The target is Mini-ribonuclease 3 from Fervidobacterium.

Target sequence: MPQEMWKEEKNQVQPEAFEVFPEPSVNVEELSSDALAYLGDAVYNLYIKLYVLKDIKARELHRLSNTYVSREGQSKALDKILPILTEKEKDIVRRGMNSKSARKHGNDRLYIKSTGFEALIGYLYLTDKRRLAFLLKEGIRWEEV

Starting minibinder sequence: NLIARMLGNLREVLGPDDEEYFQLVKARFVELVEENGLDPDDPSQETPVSEQLAAAMRWARRQ

Modelled complex:
């Protein structure tokens, strides 16, 4: 099944995949929530693209990935992990939900939650990739068990 | 105490039909924290304690 295969391939691939990317020289605690969400958007998209990857047409891959990367999908993932977030992680989400970008969409709860979720991903990608991998796994895998 | 705080956070996202699930999670969560030698009064252990909550939640969904 794809789930069992993904688990084994994840263990073999993840260290090599992260070696591809540069390590920015930034003070992460001073980055704006919009900058963190900017990064988190890209990280989450890549994660999901890899998660759904299989030998099918690209347009079908886009449709599969969109169920996760959409604002609805991101809000659902955030709801699943919210109980297991640390206080620091909740603060990062809250800051993202109060960002300039999120405030421009003040009545759009899904956009606001997505911005918080992406800010958290960007933050953890820069500070604790192991924690990020754990939380993403919890946010998208629980329905398969 | 980390256990009490995290269970409070979980209860806030659960609905009225989730009481049985909550009690299963609570019991298993306490067991896992003890089995792993974690100290729920030590704030520095927040991450590993949260991992036990995640495991308890997965276990409870299977019951």
């Amino acid at each position: 099944m794809p789930q069992e295969m993904w688990k084994e391939e994840k263990n073999q691939v993840q260290p090599e995949a992260f070696e591809v990317f540069p390590e920015p020289s930034v003070n992460v605690e001073e980055l704006s929530s919009d900058a963190l969400a900017y990064l988190g958007d890209a990280v989450y998209n890549l994660y999901i693209k890899l998660y759904v990857l299989k030998d099918i047409k690209a347009r079908e891959l886009h449709r599969l990935s969109n169920t996760y990367v959409s604002r609805e999908g991101q809000s659902k993932a955030l709801d699943k992990i919210l109980p297991i977030l640390t206080e620091k992680e909740k603060d990062i989400v809250r800051r993202g939900m109060n960002s300039k970008s999120a405030r421009k969409h003040g009545n759009d709860r899904l956009y606001i939650k997505s911005t918080g979720f992406e800010a958290l991903i960007g933050y953890l990608y820069l500070t604790d990739k192991r924690r990020l991998a754990f939380l993403l796994k919890e946010g998208i895998r629980w329905e398969e068990v | 105490n980390l256990i009490a705080r995290m269970l409070g956070n979980l209860r806030e996202v659960l609905g009225p039909d989730d009481e049985e699930y909550f009690q299963l999670v609570k019991a298993r969560f306490v067991e896992l924290v003890e089995e792993n030698g974690l100290d729920p009064d030590d704030p520095s252990q927040e991450t590993p304690v949260s991992e036990q909550l995640a495991a308890a939640m997965r276990w409870a969904r299977r019951q």

All structures and binding changes here are computed predictions, not measurements.

The first mutant carries R58->N in helix 3 of the binder, where the arginine forms a salt bridge with target E138. The predicted binding call is an improvement over the starting design. N58 hydrogen-bonds to the same glutamate and rests against target R141. A neutral amide probably suits this spot because it can engage the acid without bringing a positive charge near the target's arginine. This mutant becomes the incumbent, the design on which further mutations are made.

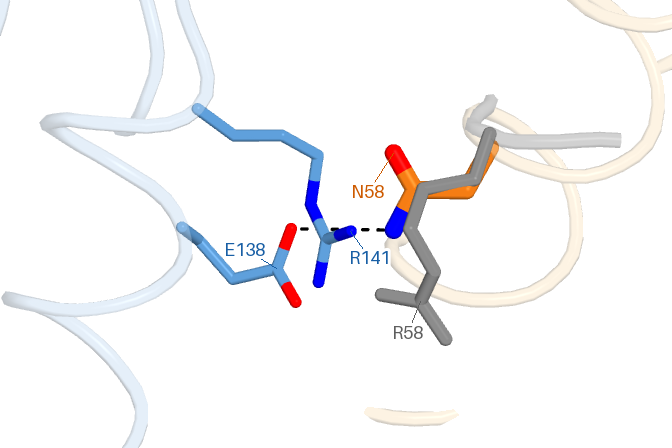
R58->N beside target E138 and R141, with the old side chain in gray, the new one in orange and target residues in blue. Dashes in these pictures mark polar contacts in a single prediction; a bond that most other predictions lack is treated as absent in the text.

M6->F replaces a methionine in binder helix 1 that has no stable contact with the target. With this mutation, predicted binding improves. F6 packs against target I84, while binder N9 and V13 gain contact with target P83. The ring likely helps seat helix 1 on this nonpolar patch better than the flexible methionine does. F6 joins N58 in the incumbent.

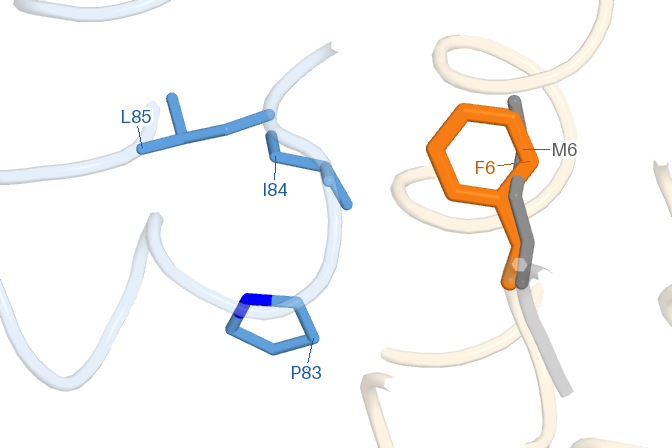
M6->F with target P83, I84 and L85.

R5->Q + L10->E + T47->S alters three binder contacts: R5 forms a salt bridge with target E87, L10 lies against target P83, and T47 against target R131. The computed verdict is a loss. Q5 and E10 only graze their partners, although S47 hydrogen-bonds to target R131. Putting a carboxylate where leucine covered a proline is a plausible cost, but the three effects cannot be separated. The incumbent stays.

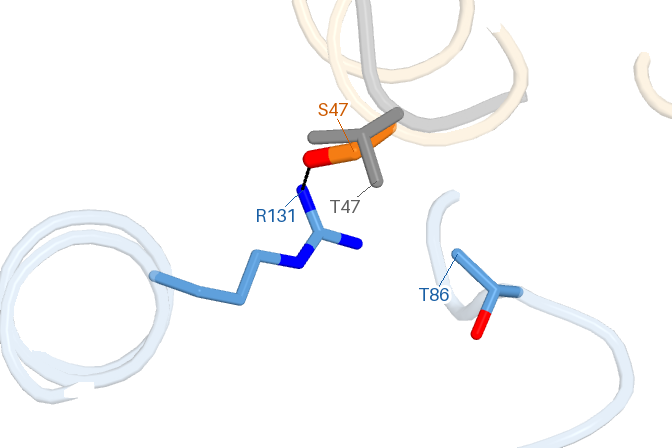
T47->S with target T86 and R131.

Consider V13->G + A54->V + N58->R. Binder V13 touches target L82 and P83, A54 nestles among target I84, F134 and E138, and N58 meets target E138 and R141. Relative to the incumbent, predicted affinity is sharply lowered. G13 loses its contacts, and binder N9 and M57 also come away from target P83. V54 keeps the same neighbors, while R58 regains its salt bridge but sits near the positive charge of target R141. That reversal undoes an earlier gain, and uncovering the proline probably adds to the damage.

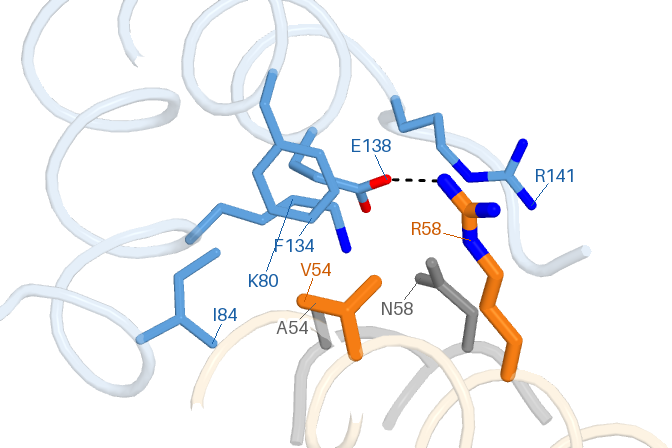
A54->V and N58->R with target K80, I84, F134, E138 and R141.

In F6->V + E46->R + R61->W, the binder gives up the ring on target I84, a glutamate that touches target T86 and hydrogen-bonds to the backbone of target E87, and an arginine near the like charges of target K80 and R141. The predicted call is binding much weaker than the incumbent's. The mutant cannot be placed reliably on the target, so there are no new contacts to explain the loss.

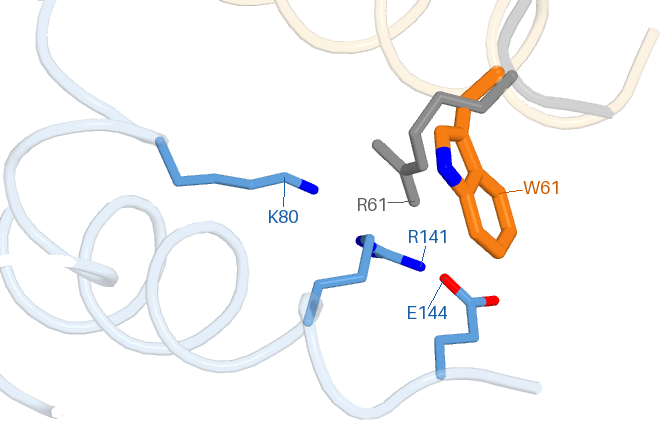
R61->W near target K80, R141 and E144, with the mutant laid onto the incumbent's pose.

E34->R reverses a charge in binder helix 2, at a position with no lasting target contact. With this mutation, modelled binding holds steady. R34 finds no partner either, which is presumably why the reversal matters so little. The incumbent keeps E34.

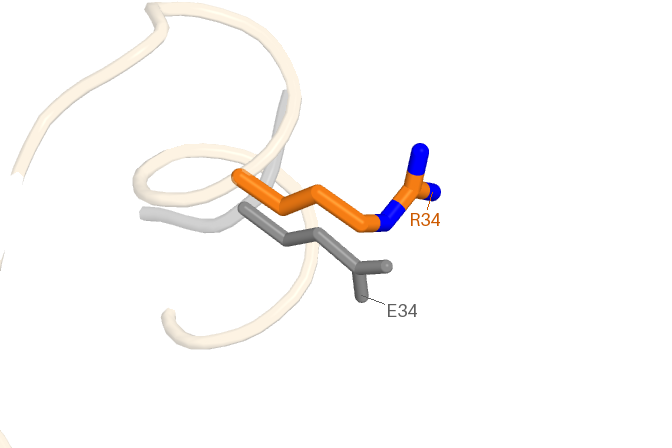
E34->R, with no target residue close enough to draw.

R5->K + V13->L + E46->D makes conservative swaps at the binder's salt bridge to target E87, its contact with target L82 and P83, and its hold on target T86 and the E87 backbone. The predicted verdict is neutral. All three new side chains still touch the target, but that salt bridge and the backbone hydrogen bond disappear, and binder N9 loses target P83 and K90. Meanwhile, binder E51 gains salt bridges to target R130 and R131. The gains may offset the losses, and the mutant is not carried forward.

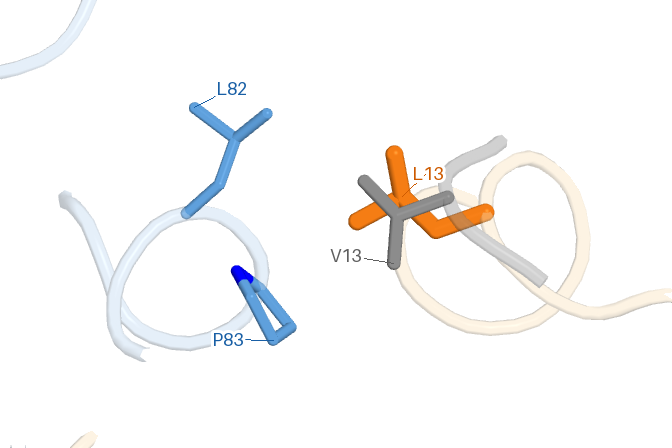
V13->L with target L82 and P83.

Take R5->H + L53->S + A54->R. Binder R5 pairs with target E87, L53 covers target P83 and I84, and A54 fits against target I84, F134 and E138. Expected affinity falls far below the incumbent's, and no trustworthy binding arrangement emerges. Serine could leave the nonpolar patch exposed, and arginine could crowd a site that holds only a methyl group, but neither explanation is tested alone.

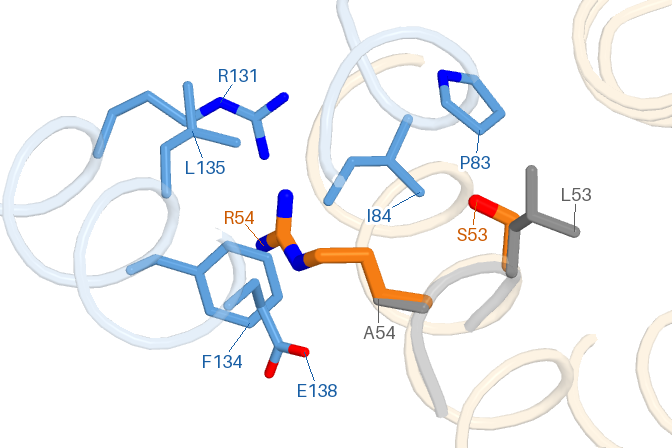
A54->R and L53->S laid onto the incumbent's pose, with target residues including P83, I84, F134 and E138.

F6->L exchanges the binder's ring on target I84 for a branched aliphatic side chain. The computed binding call is unchanged relative to the incumbent. L6 only brushes target P83 and L85, and binder N9 and V13 lose contact with that proline. However, binder E51 gains salt bridges to target R130 and R131, and binder R61 reaches target V145. The ring therefore appears replaceable, perhaps because contacts elsewhere compensate. The incumbent retains F6.

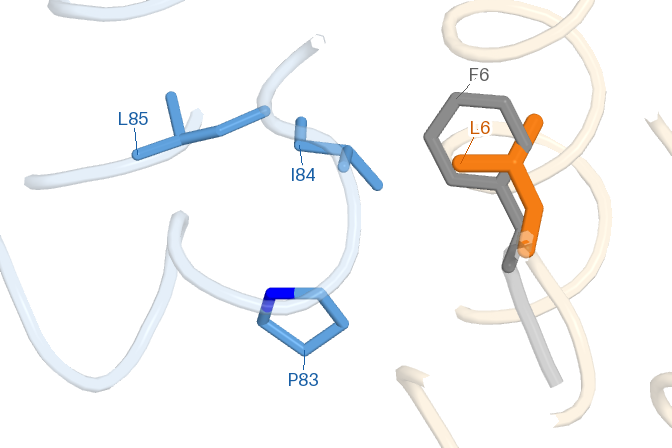
F6->L with target P83, I84 and L85.

E51->Y + N58->T + R62->I lies entirely in binder helix 3. E51 leans on target F134, N58 engages target E138 and R141, and R62 has no regular partner. With these mutations, predicted binding weakens greatly. Y51 touches target R131 and F134, and I62 remains free. T58 loses the hydrogen bond and scarcely reaches either partner, while binder A54 loses target E138. A looser hold on that glutamate is a likely cause, though the other two mutations may contribute.

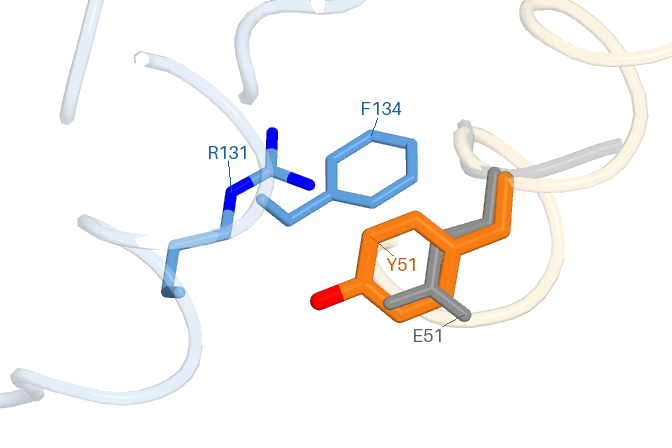
E51->Y with target R131 and F134.

F6->Q + E46->D + E51->A changes the binder residues that meet target I84, the target's T86 and E87, and target F134, respectively. The modelled verdict is a heavy loss. The binder adopts a different pose, in which Q6 just skims target F134 and neither D46 nor A51 keeps a stable contact. Making position 6 polar while shortening two other contact residues may leave too little to hold the original orientation.

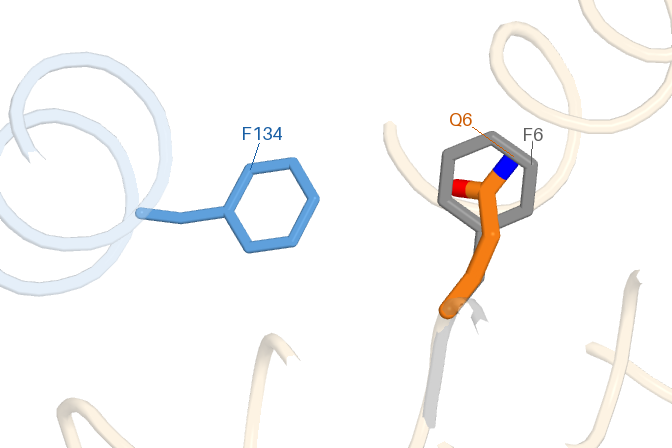
F6->Q near target F134, with the incumbent laid onto the mutant's pose.

Consider R5->N, which removes the binder arginine that packs and forms a salt bridge with target E87. Predicted affinity is neither appreciably raised nor lowered. N5 makes no persistent contact, and binder N9 slips off target P83. The salt bridge seems to contribute little, as often happens when water competes for surface charges. This also suggests that the earlier losses involving binder position 5 owe more to the accompanying mutations. R5 stays in the incumbent.

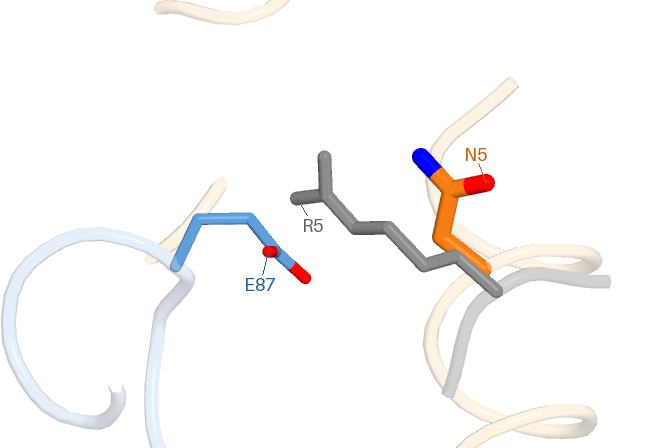
R5->N with target E87.

R62->M changes a residue near the binder's C terminus that has no settled contact with the target. The predicted call is binding on a par with the incumbent's. M62 makes no stable contact either, so its nonpolar surface apparently has nothing to bury itself against. The mutation is set aside.

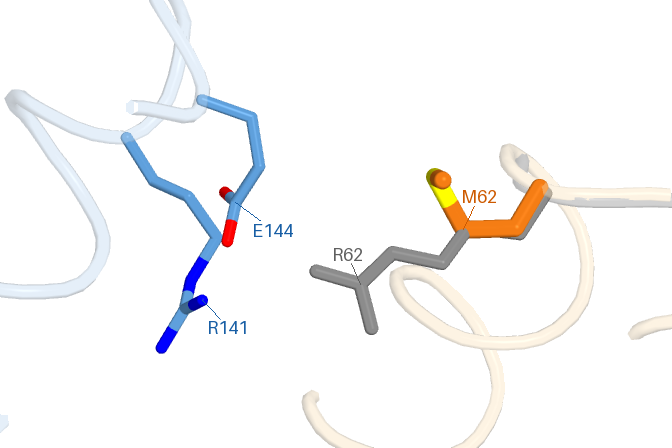
R62->M with target R141 and E144.

L10->R + E46->A + M57->F replaces two binder residues that rest on target P83, L10 and M57, along with the glutamate that holds target T86 and the E87 backbone. With this combination, computed binding weakens severely. No dependable pose is found, so the cause is uncertain. Adding both charge and bulk around the proline may spoil the fit, and alanine cannot make the glutamate's side-chain hydrogen bond.

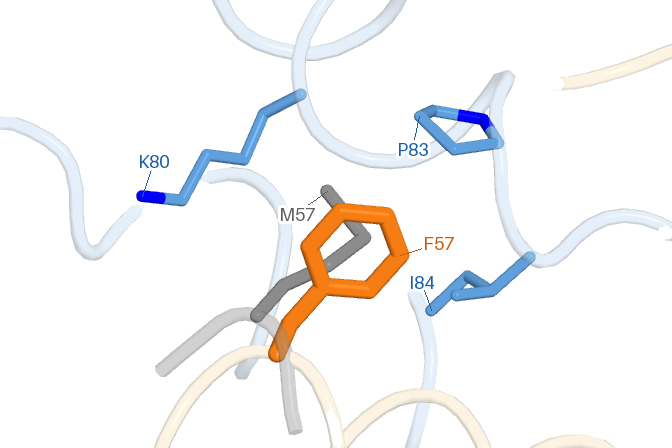
M57->F with target K80, P83 and I84.

E34->R + Q45->D + P48->A changes one residue in binder helix 2 and two in helix 3, none in sustained contact with the target. The predicted verdict is a gain. The new residues also stay clear of the target, and the only added contact, binder R61 against target V145, does not readily explain the result. Aspartate near the start of a helix and alanine in place of proline can both favor helical structure, so the benefit may be indirect. E34->R is neutral alone, which points toward the other two mutations or the combination. All three enter the incumbent.

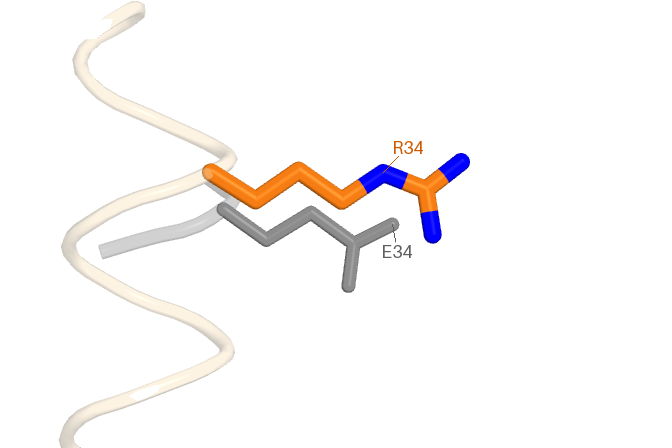
E34->R, with no target residue within drawing range.

Now consider R5->K, at the binder arginine that pairs with target E87. Against the updated incumbent, expected affinity is about level. K5 keeps both the packing and the salt bridge. Binder E51 gains salt bridges to target R130 and R131, while binder E46 comes near the like charge of target E87. As with asparagine, the result suggests a tolerant position, and the incumbent stands.

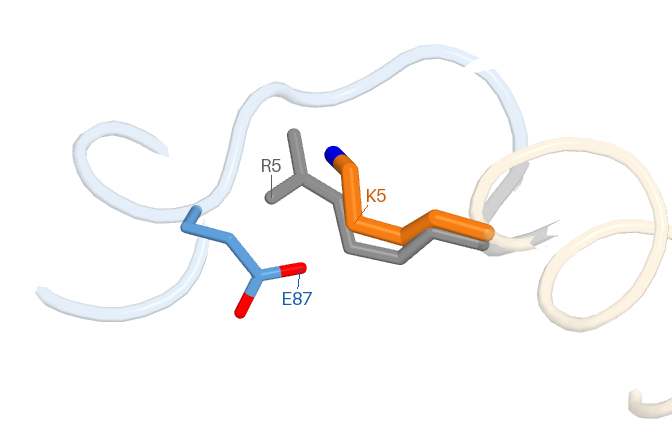
R5->K with target E87.

The best design overall carries M6->F + E34->R + Q45->D + P48->A + R58->N. It is predicted to bind far better than the starting design, and its interface is modelled with confidence.

Final sequence: NLIARFLGNLREVLGPDDEEYFQLVKARFVELVRENGLDPDDPSDETAVSEQLAAAMNWARRQ

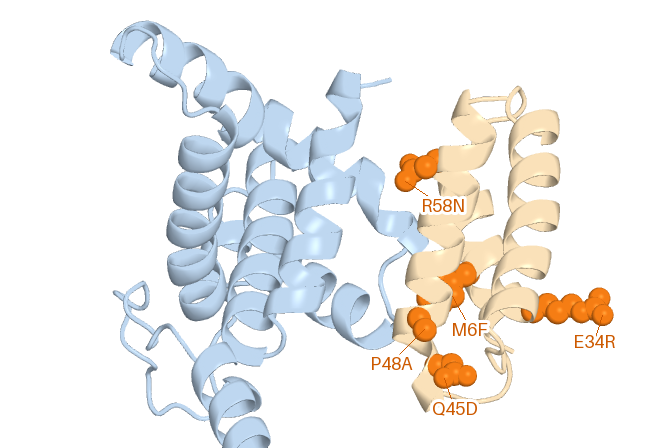
The final complex, with the target in pale blue, the binder in pale orange and side chains that differ from the start as orange spheres.

Against this target, the predictions favor nonpolar cover for target P83 and I84, supplied by binder F6, L10 and V13 in helix 1 and L53 and M57 in helix 3. At binder position 6, phenylalanine beats methionine, and leucine does about as well as phenylalanine. A small alanine at binder position 54 fits among target I84, F134 and E138. At position 58, which faces the opposite charges of target E138 and R141, a neutral, hydrogen-bonding asparagine is favored over arginine.

Around this core, the best design keeps polar side chains: binder E46 and S50 hydrogen-bond to the target backbone at E87 and I84, and binder N9 to target K90. Binder positions 5, 34 and 62 tolerate the single substitutions tried, while D45 and A48, tested only together with R34, may help without touching the target.

The predictions disfavor combinations that put charged or polar residues on the nonpolar patch, strip away its cover, or enlarge binder A54. Those warnings come from mutants with several changes, so they are less certain for any one position than the preferences at binder positions 6 and 58.